Antibody variants against ribosomal RNA large subunit methyltransferase H

Target, bacterial ribosomal RNA large subunit methyltransferase H: MKIRLISIGRTEDDYIRIGAEHFIRQLRVYNPLEEIRIKGVKAGVREDVSKSLDLEGEKILKRLNPRDRVILLDRLGKGMTSEAFACFLDEALKAPVRSVSFVIGSAEGVSGSIRKRSDGILSLSKMTLTHELTRLLLLEQIYRGFTILRGKRYHR

Starting antibody Fv, numbered sequentially along each chain: VH: QVQLVQSGAEVKKPGASVKVSCKASGYSFTGFPYHWVRQAPGQGLEWMGETLISYGGITYNEKFKGKATMTRDTSTSTAYMELSSLRSEDTAVYYCTIRRILSPQYDYWGQGTLVTVSS VL: DIVMTQTPLSLSVTPGQPASISCRSSQSFSYIFPYQGREWYLQKPGQSPKLLIYKVDDRYSGVPDRFSGSGSGTGFTLKISRVEAEDVGVYYCFQLFDNLPTFGGGTKLEIK

Backbone model:
């Protein structure tokens, strides 16, 4: 079972970088996570944001296999408890030869093609979060999900 | 290659209860949520609720709260739905089906269990 | 209280001719995510429902390409380009809105 995190942009803040590296490292004990960072497409002052999103969407799609289970992060998606999310991870582990790809867009979101390609839409909070904070929180929640599945004391 | 096999048809008198089973095979699915769908004679499909086999989550369609009780046995990969205080309008075929968490569709359906309530 | 209205209630079609079934939702749907949770199911006589189309226009594995879906907003449509005898049954649209699964009332398709 392969877990991938595809995200647009780069990490500017040390607290995000350090935290994300921590959880990625901790996940190697349970289920390694492949992180794919895609450089955002800069929109000039005169360029349409939707054009930048389309170009980013093409880059994301190139990293996806047709049979990947794609989960888009968006605050308007489905919320769930950490226990329900652990069930999702458990289900994914038991599926034959399958990859789960989580997608986090830029601050401007994702293209319509990515919205169409997504199999499910996950909300970590109804509140608005920066895409980098969403990335950190998702990594922590994936780690927490595996601790739940293994009966570890991290999840209380 | 998941298969869902439901218990056989039941005939009950008003006021009785019935427990329908749905057993999964061909794949370990302790984390898969079961859904229950009702179809009264000559009528359409009606969602009744869902259960997660692992970690205890149950969501009922408000219409069926108090009528239906959904349970499961993880050791046998079997989901159960019990209907209480049966009335003639509970006569229907009851399907179990699976929709994976964050999944775009219902992939697997049981064969259905006809429950007939007659006086 | 979401109501899914299917039209028509029944169809009688000569083999080889097209068919079209429409589904409307009583509540506004999120136009930001207009694909997920919109599906079509076929229930053949004496059988369980089977998935045909998901995410508005994606065919499930093994579904013939004469079946197609389209739609936006509050409505979506199933089209069969050339109806065959094996297509007989009841077609149900489906919408998942805010975690409340809802089926349409069904459309019975028969062969003339």
């Amino acid at each position: 079972m392969k877990i991938r995190l595809i995200s647009i942009g780069r990490t500017e803040d040390d607290y995000i970088r350090i935290g994300a590296e921590h959880f990625i490292r901790q996940l190697r004990v349970y289920n390694p996570l492949e992180e794919i960072r895609i450089k955002g497409v800069k929109a000039g002052v005169r360029e349409d944001v939707s054009k930048s999103l389309d170009l980013e969407g093409e880059k994301i799609l190139k990293r996806l296999n047709p049979r990947d289970r794609v989960i888009l992060l968006d605050r308007l998606g489905k919320g769930m408890t950490s226990e329900a999310f652990a069930c999702f991870l458990d289900e994914a582990l038991k599926a034959p030869v399958r990859s789960v790809s989580f997608v986090i867009g830029s601050a401007e979101g994702v293209s319509g093609s990515i919205r169409k390609r997504s199999d499910g839409i996950l909300s970590l909070s109804k509140m608005t979060l920066t895409h980098e904070l969403t990335r950190l929180l998702l990594l922590e929640q994936i780690y927490r999900g595996f601790t739940i599945l293994r009966g570890k004391r991290y999840h209380r | 290659q998941v298969q869902l096999v439901q218990s056989g048809a039941e005939v009950k008198k008003p006021g009785a209860s019935v427990k329908v089973s749905c057993k999964a095979s061909g794949y370990s699915f302790t984390g898969f949520p079961y859904h229950w769908v009702r179809q009264a004679p000559g009528q359409g499909l009606e969602w009744m609720g869902e259960t997660l086999i692992s970690y205890g989550g149950i969501t009922y369609n408000e219409k069926f709260k108090g009528k239906a009780t959904m349970t499961r046995d993880t050791s046998t990969s079997t989901a159960y739905m019990e209907l209480s205080s049966l009335r003639s309008e509970d006569t229907a075929v009851y399907y179990c089906t699976i929709r994976r968490i964050l999944s775009p569709q219902y992939d697997y359906w049981g064969q259905g269990t006809l429950v007939t309530v007659s006086s | 209280d979401i109501v899914m209205t299917q039209t028509p209630l029944s169809l009688s079609v000569t083999p080889g001719q097209p068919a079209s079934i429409s589904c409307r939702s009583s509540q506004s749907f999120s136009y930001i995510f207009p694909y997920q949770g919109r599906e079509w199911y076929l229930q053949k006589p004496g059988q369980s429902p089977k998935l045909l189309i998901y995410k508005v226009d994606d065919r499930y594995s093994g579904v013939p390409d004469r079946f197609s879906g389209s739609g936006s907003g509050t409505g979506f449509t199933l089209k069969i380009s050339r109806v065959e005898a094996e297509d007989v049954g009841v077609y149900y649209c489906f919408q998942l809105f805010d975690n409340l699964p809802t089926f349409g009332g069904g459309t019975k398709l028969e062969i003339k």

Every structure and every effect on binding described here comes from computation, not experiment.

1. If VH Arg100Pro/VL Phe33Pro went into the starting antibody, would the complex be more or less stable? Prediction: less stable. In CDR-H3, Arg100 rests against target Glu91, which proline hardly reaches. In CDR-L1, Phe33 covers target Leu72, Asp74, Leu76, Arg115 and Ile121, and proline keeps only Arg115. Either substitution could be responsible. The starting antibody remains the incumbent, the best design so far.

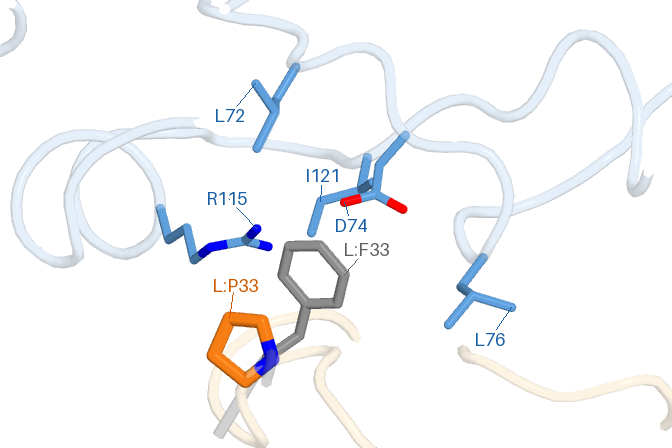
VL Phe33Pro beside target Leu76, Arg115 and Ile121, with the old side chain gray, the new one orange and the target blue. These views use one predicted model apiece and draw its polar contacts as dashes; the description keeps to bonds found in a majority of the models.

2. Is binding enhanced by VL Phe33Pro alone? Prediction: yes, enhanced. Proline touches only target Ile121, but VL Tyr35 now meets target Arg115, and hydrogen bonds form from VL Asn99 to target Lys78 and from the VH Ile101 backbone to target Glu91. Perhaps proline favors a better loop shape. The previous setback now points to Arg100Pro, and this mutant becomes the incumbent.

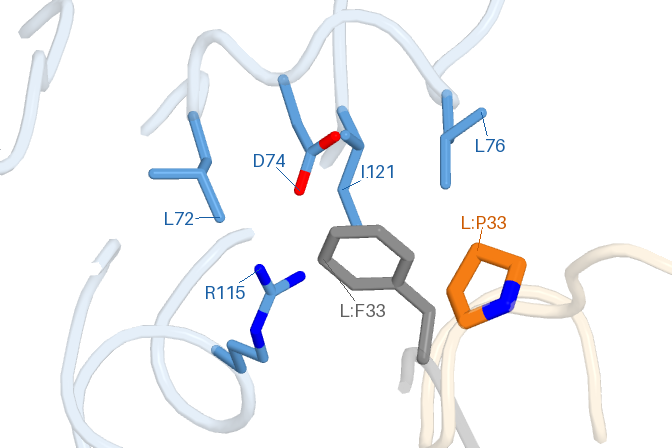
VL Phe33Pro with target Leu72, Asp74, Leu76, Arg115 and Ile121.

3. Does VH Ser54Gly impair binding? Prediction: no, binding is left about intact. This CDR-H2 serine only grazes target Cys87 and Asp90, so there is probably little to lose when glycine makes no lasting contact. The incumbent stays.

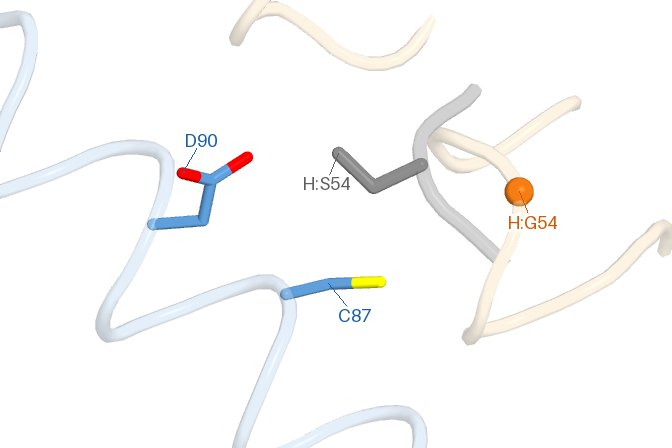
VH Ser54Gly near target Cys87 and Asp90.

4. Would VH Ser28Pro/Tyr55Asp make the complex more or less stable? Prediction: much less stable. Position 28 brushes target Lys94 either way. Tyr55 in CDR-H2, however, lies against target Cys87, Ile148 and Leu149, while aspartate only skims Thr81. Trading a ring on a hydrophobic patch for a small charged group is the likely cost, though it is not tested alone. The incumbent stays.

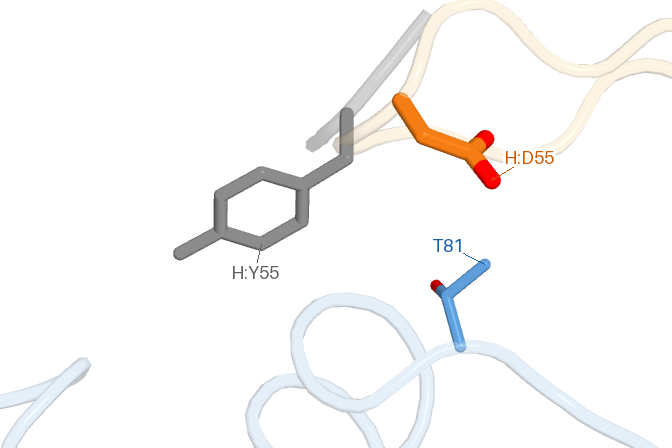
VH Tyr55Asp near target Thr81, with the old binder laid onto the new pose.

5. Is binding enhanced by VH Pro33Ile/VL Tyr31Phe? Prediction: no, diminished. VL position 31 keeps its contact with target Leu76, while VH position 33 loses a faint one with target Glu91. The hydrogen bonds gained in mutant 2 disappear, though VH Thr30 gains one to target Asp90. These changes reveal no clear cause, and neither substitution is kept.

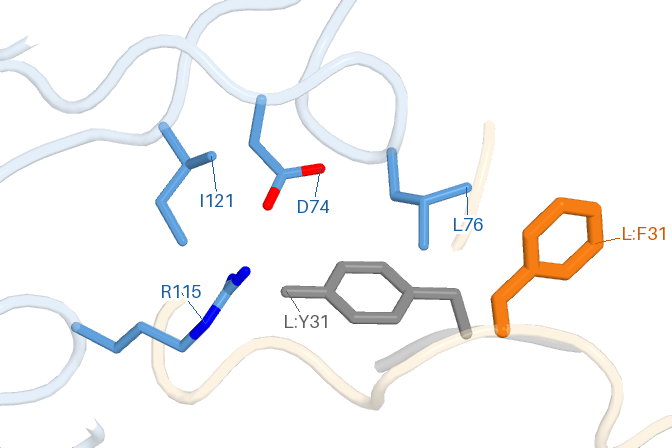
VL Tyr31Phe with target Asp74, Leu76, Arg115 and Ile121.

6. Does VH Ser28Arg/Phe32Trp/Tyr55Arg impair binding? Prediction: yes, binding is impaired. Trp32 lies against target Glu91 as phenylalanine does, but neither new arginine finds a stable partner. As in mutant 4, replacing Tyr55 with a charged residue abandons the hydrophobic patch, a plausible shared cause. The incumbent stays.

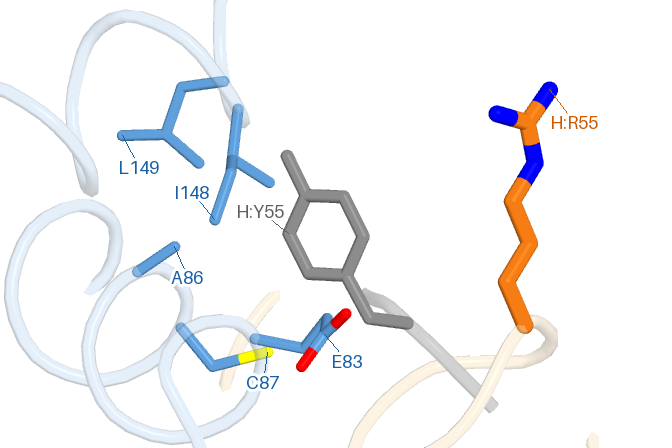
VH Tyr55Arg with target Glu83, Cys87, Ile148 and Leu149.

7. With VH Leu102Gly/VL Asp58Asn, would the complex be more or less stable? Prediction: far less stable. In the incumbent, CDR-H3 Leu102 nestles among target Ile71, Lys78, Met80, Phe88 and Leu122, and CDR-L2 Asp58 forms a salt bridge with target Lys116. The mutant removes both the hydrophobic side chain and the charge. It yields no reliable binding geometry and is dropped.

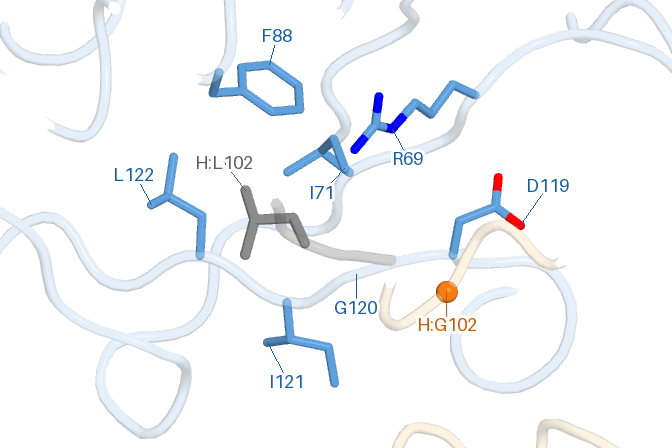
VH Leu102Gly laid onto the earlier design's pose, near target Ile71, Phe88 and Leu122.

8. Is binding enhanced by VH Arg100Trp? Prediction: no, greatly diminished. Tryptophan keeps the contact with target Glu91 and adds Met80 and Phe88, yet VH Ile101 loses its backbone hydrogen bond to target Arg69, and VH Tyr55 leaves target Leu149. Like proline, tryptophan lacks the flexible, positively charged side chain that may suit Glu91. Extra contacts need not mean a better fit, and Arg100 stays.

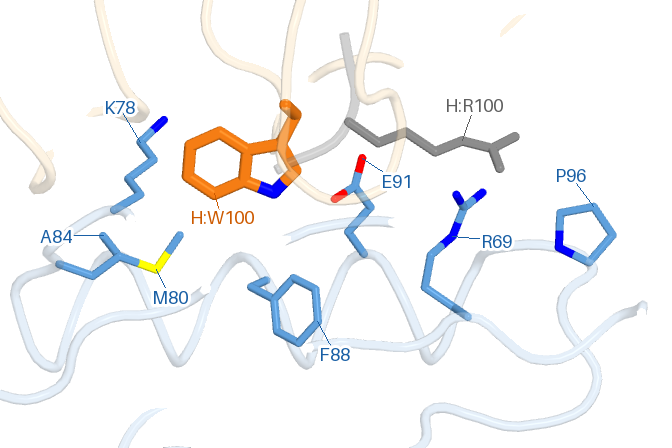
VH Arg100Trp with target Arg69, Met80, Phe88 and Glu91.

9. Does VH Ser28Asn/Ile101Pro/VL Pro34Leu impair binding? Prediction: yes, severely. VH Ser28 and VL Pro34 hardly touch the target, whereas Ile101 contacts target Cys87 and Phe88 and hydrogen-bonds through its backbone to Arg69 and Glu91. Proline restricts the backbone and removes its amide hydrogen, making it the main suspect. No dependable model of the complex emerges, and the incumbent stays.

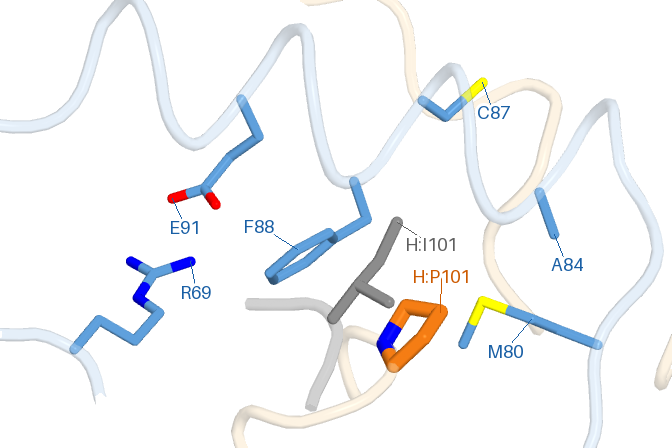
VH Ile101Pro with target Arg69, Cys87, Phe88 and Glu91.

10. If VH Tyr55Phe/Leu102Phe/VL Asp57Leu went in, would the complex be more or less stable? Prediction: much less stable. Tyr55 loses only its hydroxyl, but a ring may crowd the pocket that holds Leu102, and leucine cannot replace the salt bridge from VL Asp57 to target Lys116. With the mutant's placement uncertain, these explanations remain tentative. None of the substitutions is kept.

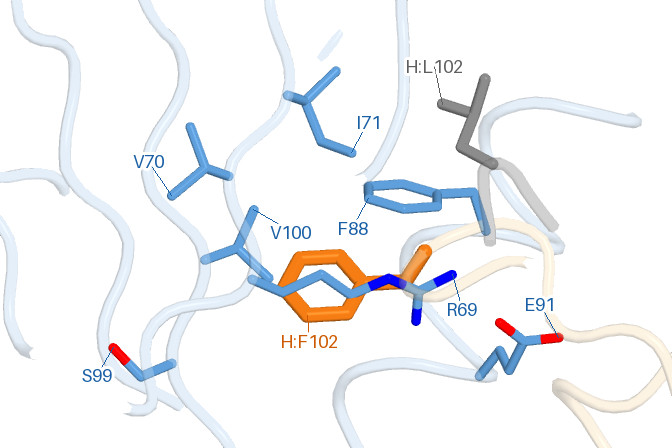
VH Leu102Phe laid onto the earlier design's pose, near target Arg69, Ile71 and Phe88.

11. Is binding enhanced by VH Ile101Leu? Prediction: no, essentially unaltered. Leucine preserves the contacts with target Cys87 and Phe88, although the backbone hydrogen bonds to Arg69 and Glu91 lapse. Hydrophobic packing may therefore matter more here than those bonds. The incumbent keeps isoleucine.

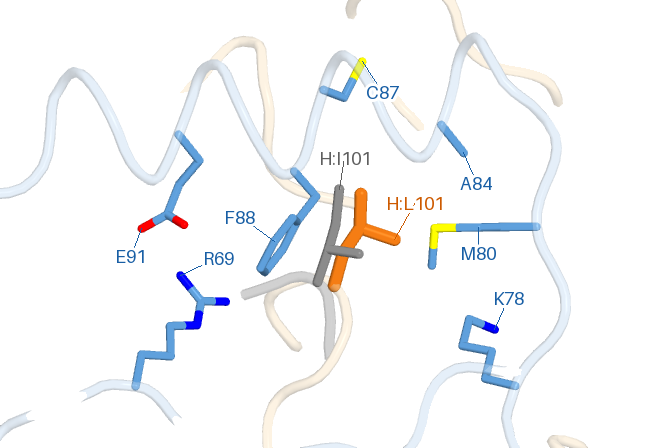
VH Ile101Leu with target Arg69, Cys87, Phe88 and Glu91.

12. Does VH Leu102Ile/VL Asn99Gln impair binding? Prediction: yes, badly. Both substitutions look mild, but isoleucine branches closer to the backbone and may fit the Leu102 pocket poorly, while glutamine lengthens the CDR-L3 side chain that hydrogen-bonds to target Lys78. The mutant settles into no convincing position, so the cause is unresolved. The incumbent stays.

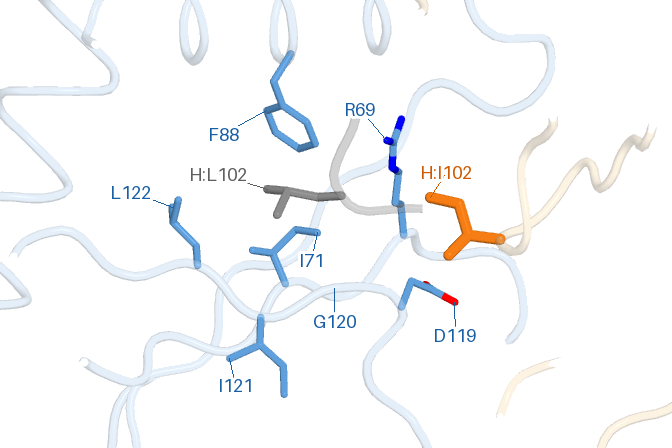
VH Leu102Ile laid onto the earlier design's pose, near target Ile71, Phe88 and Leu122.

13. Would VH Phe32Lys/VL Pro34Glu make the complex more or less stable? Prediction: less stable. Glu34 gains a salt bridge with target Arg115, but VL Gln36 loses its hydrogen bond to that residue's backbone. Lys32, despite its complementary charge, fails to keep phenylalanine's contact with target Glu91. The new ion pair apparently does not cover the losses, and the incumbent stays.

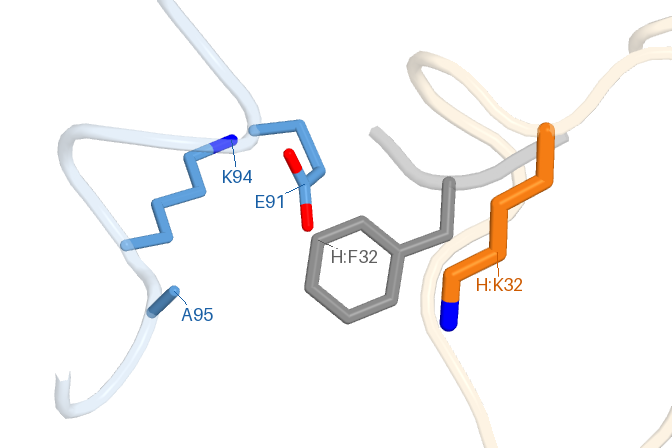
VH Phe32Lys near target Glu91, Lys94 and Ala95.

14. Is binding enhanced by VH Arg100Gln/Ile101Lys? Prediction: no, sharply diminished. The pair removes the positive charge beside target Glu91 and puts one where isoleucine meets hydrophobic target Cys87 and Phe88. Either could be costly, and no trustworthy arrangement of the complex is found. The incumbent stays.

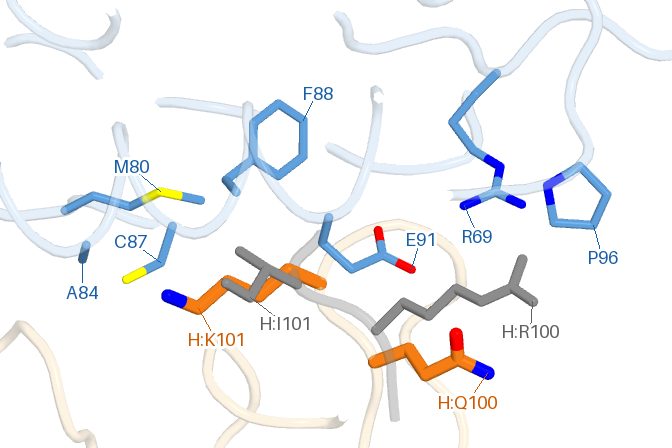
VH Arg100Gln/Ile101Lys with target Arg69, Cys87, Phe88 and Glu91.

15. Does VH Pro33Tyr/Ser103Gly/VL Tyr31Leu impair binding? Prediction: no, it improves binding. The antibody shifts on the target, and VH Tyr33 lies against target Lys78, where proline only brushed Glu91. VH Glu50 forms a salt bridge with that lysine, and VH Ile101 adds target Met80 and Ala84. Gly103, like serine, makes only light contacts, while VL Leu31 leaves target Leu76 and VH Phe32 leaves target Glu91. The better engagement of Lys78 may outweigh the losses, but no single substitution can be credited. All three enter the new incumbent.

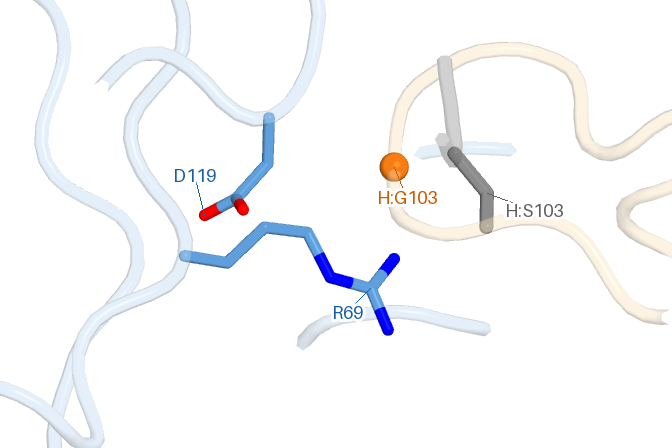
VH Ser103Gly near target Arg69 and Asp119.

16. With VH Phe32Tyr/Gly57Glu, would the complex be more or less stable? Prediction: more stable. Neither old residue holds a lasting contact in the incumbent. Tyr32 just reaches target Glu91, while Glu57 in CDR-H2 rests against target Thr81 and hydrogen-bonds to it, despite the like charge of target Glu83 nearby. That new bond is a plausible source of the gain, though it is not isolated. Both substitutions are kept.

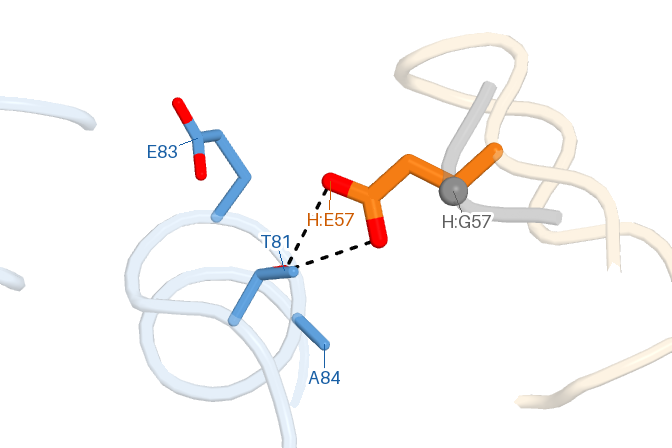
VH Gly57Glu with target Thr81, Glu83 and Ala84.

The best design carries VH Phe32Tyr/Pro33Tyr/Gly57Glu/Ser103Gly and VL Tyr31Leu/Phe33Pro. Its interface is modelled with confidence, and it is predicted to bind far better than the starting antibody.

Final sequence: VH: QVQLVQSGAEVKKPGASVKVSCKASGYSFTGYYYHWVRQAPGQGLEWMGETLISYGEITYNEKFKGKATMTRDTSTSTAYMELSSLRSEDTAVYYCTIRRILGPQYDYWGQGTLVTVSS VL: DIVMTQTPLSLSVTPGQPASISCRSSQSFSLIPPYQGREWYLQKPGQSPKLLIYKVDDRYSGVPDRFSGSGSGTGFTLKISRVEAEDVGVYYCFQLFDNLPTFGGGTKLEIK

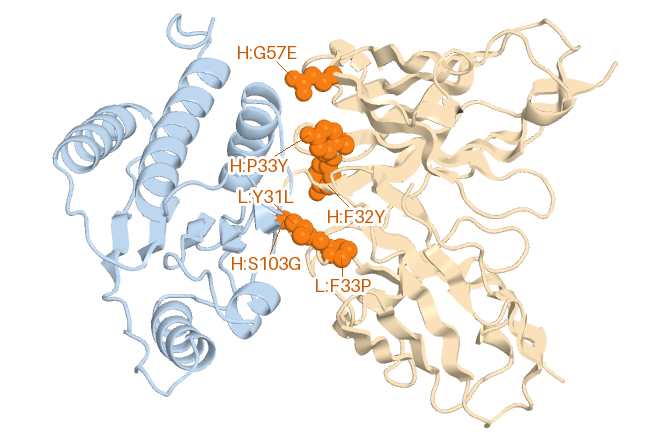
The whole final complex, with the target pale blue, the binder pale orange and side chains that differ from the start as orange spheres.

What does this target want from a binder? The predictions favor a hydrophobic CDR-H3 tip: isoleucine or leucine at VH 101 against target Cys87 and Phe88, and leucine at VH 102 among target Ile71, Met80, Phe88 and Leu122. Beside it, they favor VH Arg100, which forms a salt bridge with target Glu91 in the final model, and the ring of VH Tyr55 against target Cys87 and Ile148.

Around this core, the favored design pairs VL Asp57 and Asp58 with target Lys116, while VL Gln36 and Lys55 hydrogen-bond to the neighboring target backbone. VH Tyr33 and VL Asn99 engage target Lys78, and VH Glu57 reaches target Thr81. At VL 33, proline is preferred to phenylalanine despite making fewer contacts.

The predictions argue against replacing VH Arg100, above all with tryptophan. They also discourage charge at VH 55, proline or lysine at VH 101, reshaping VH Leu102 and neutralizing either VL aspartate, although each of these was tried only alongside other substitutions.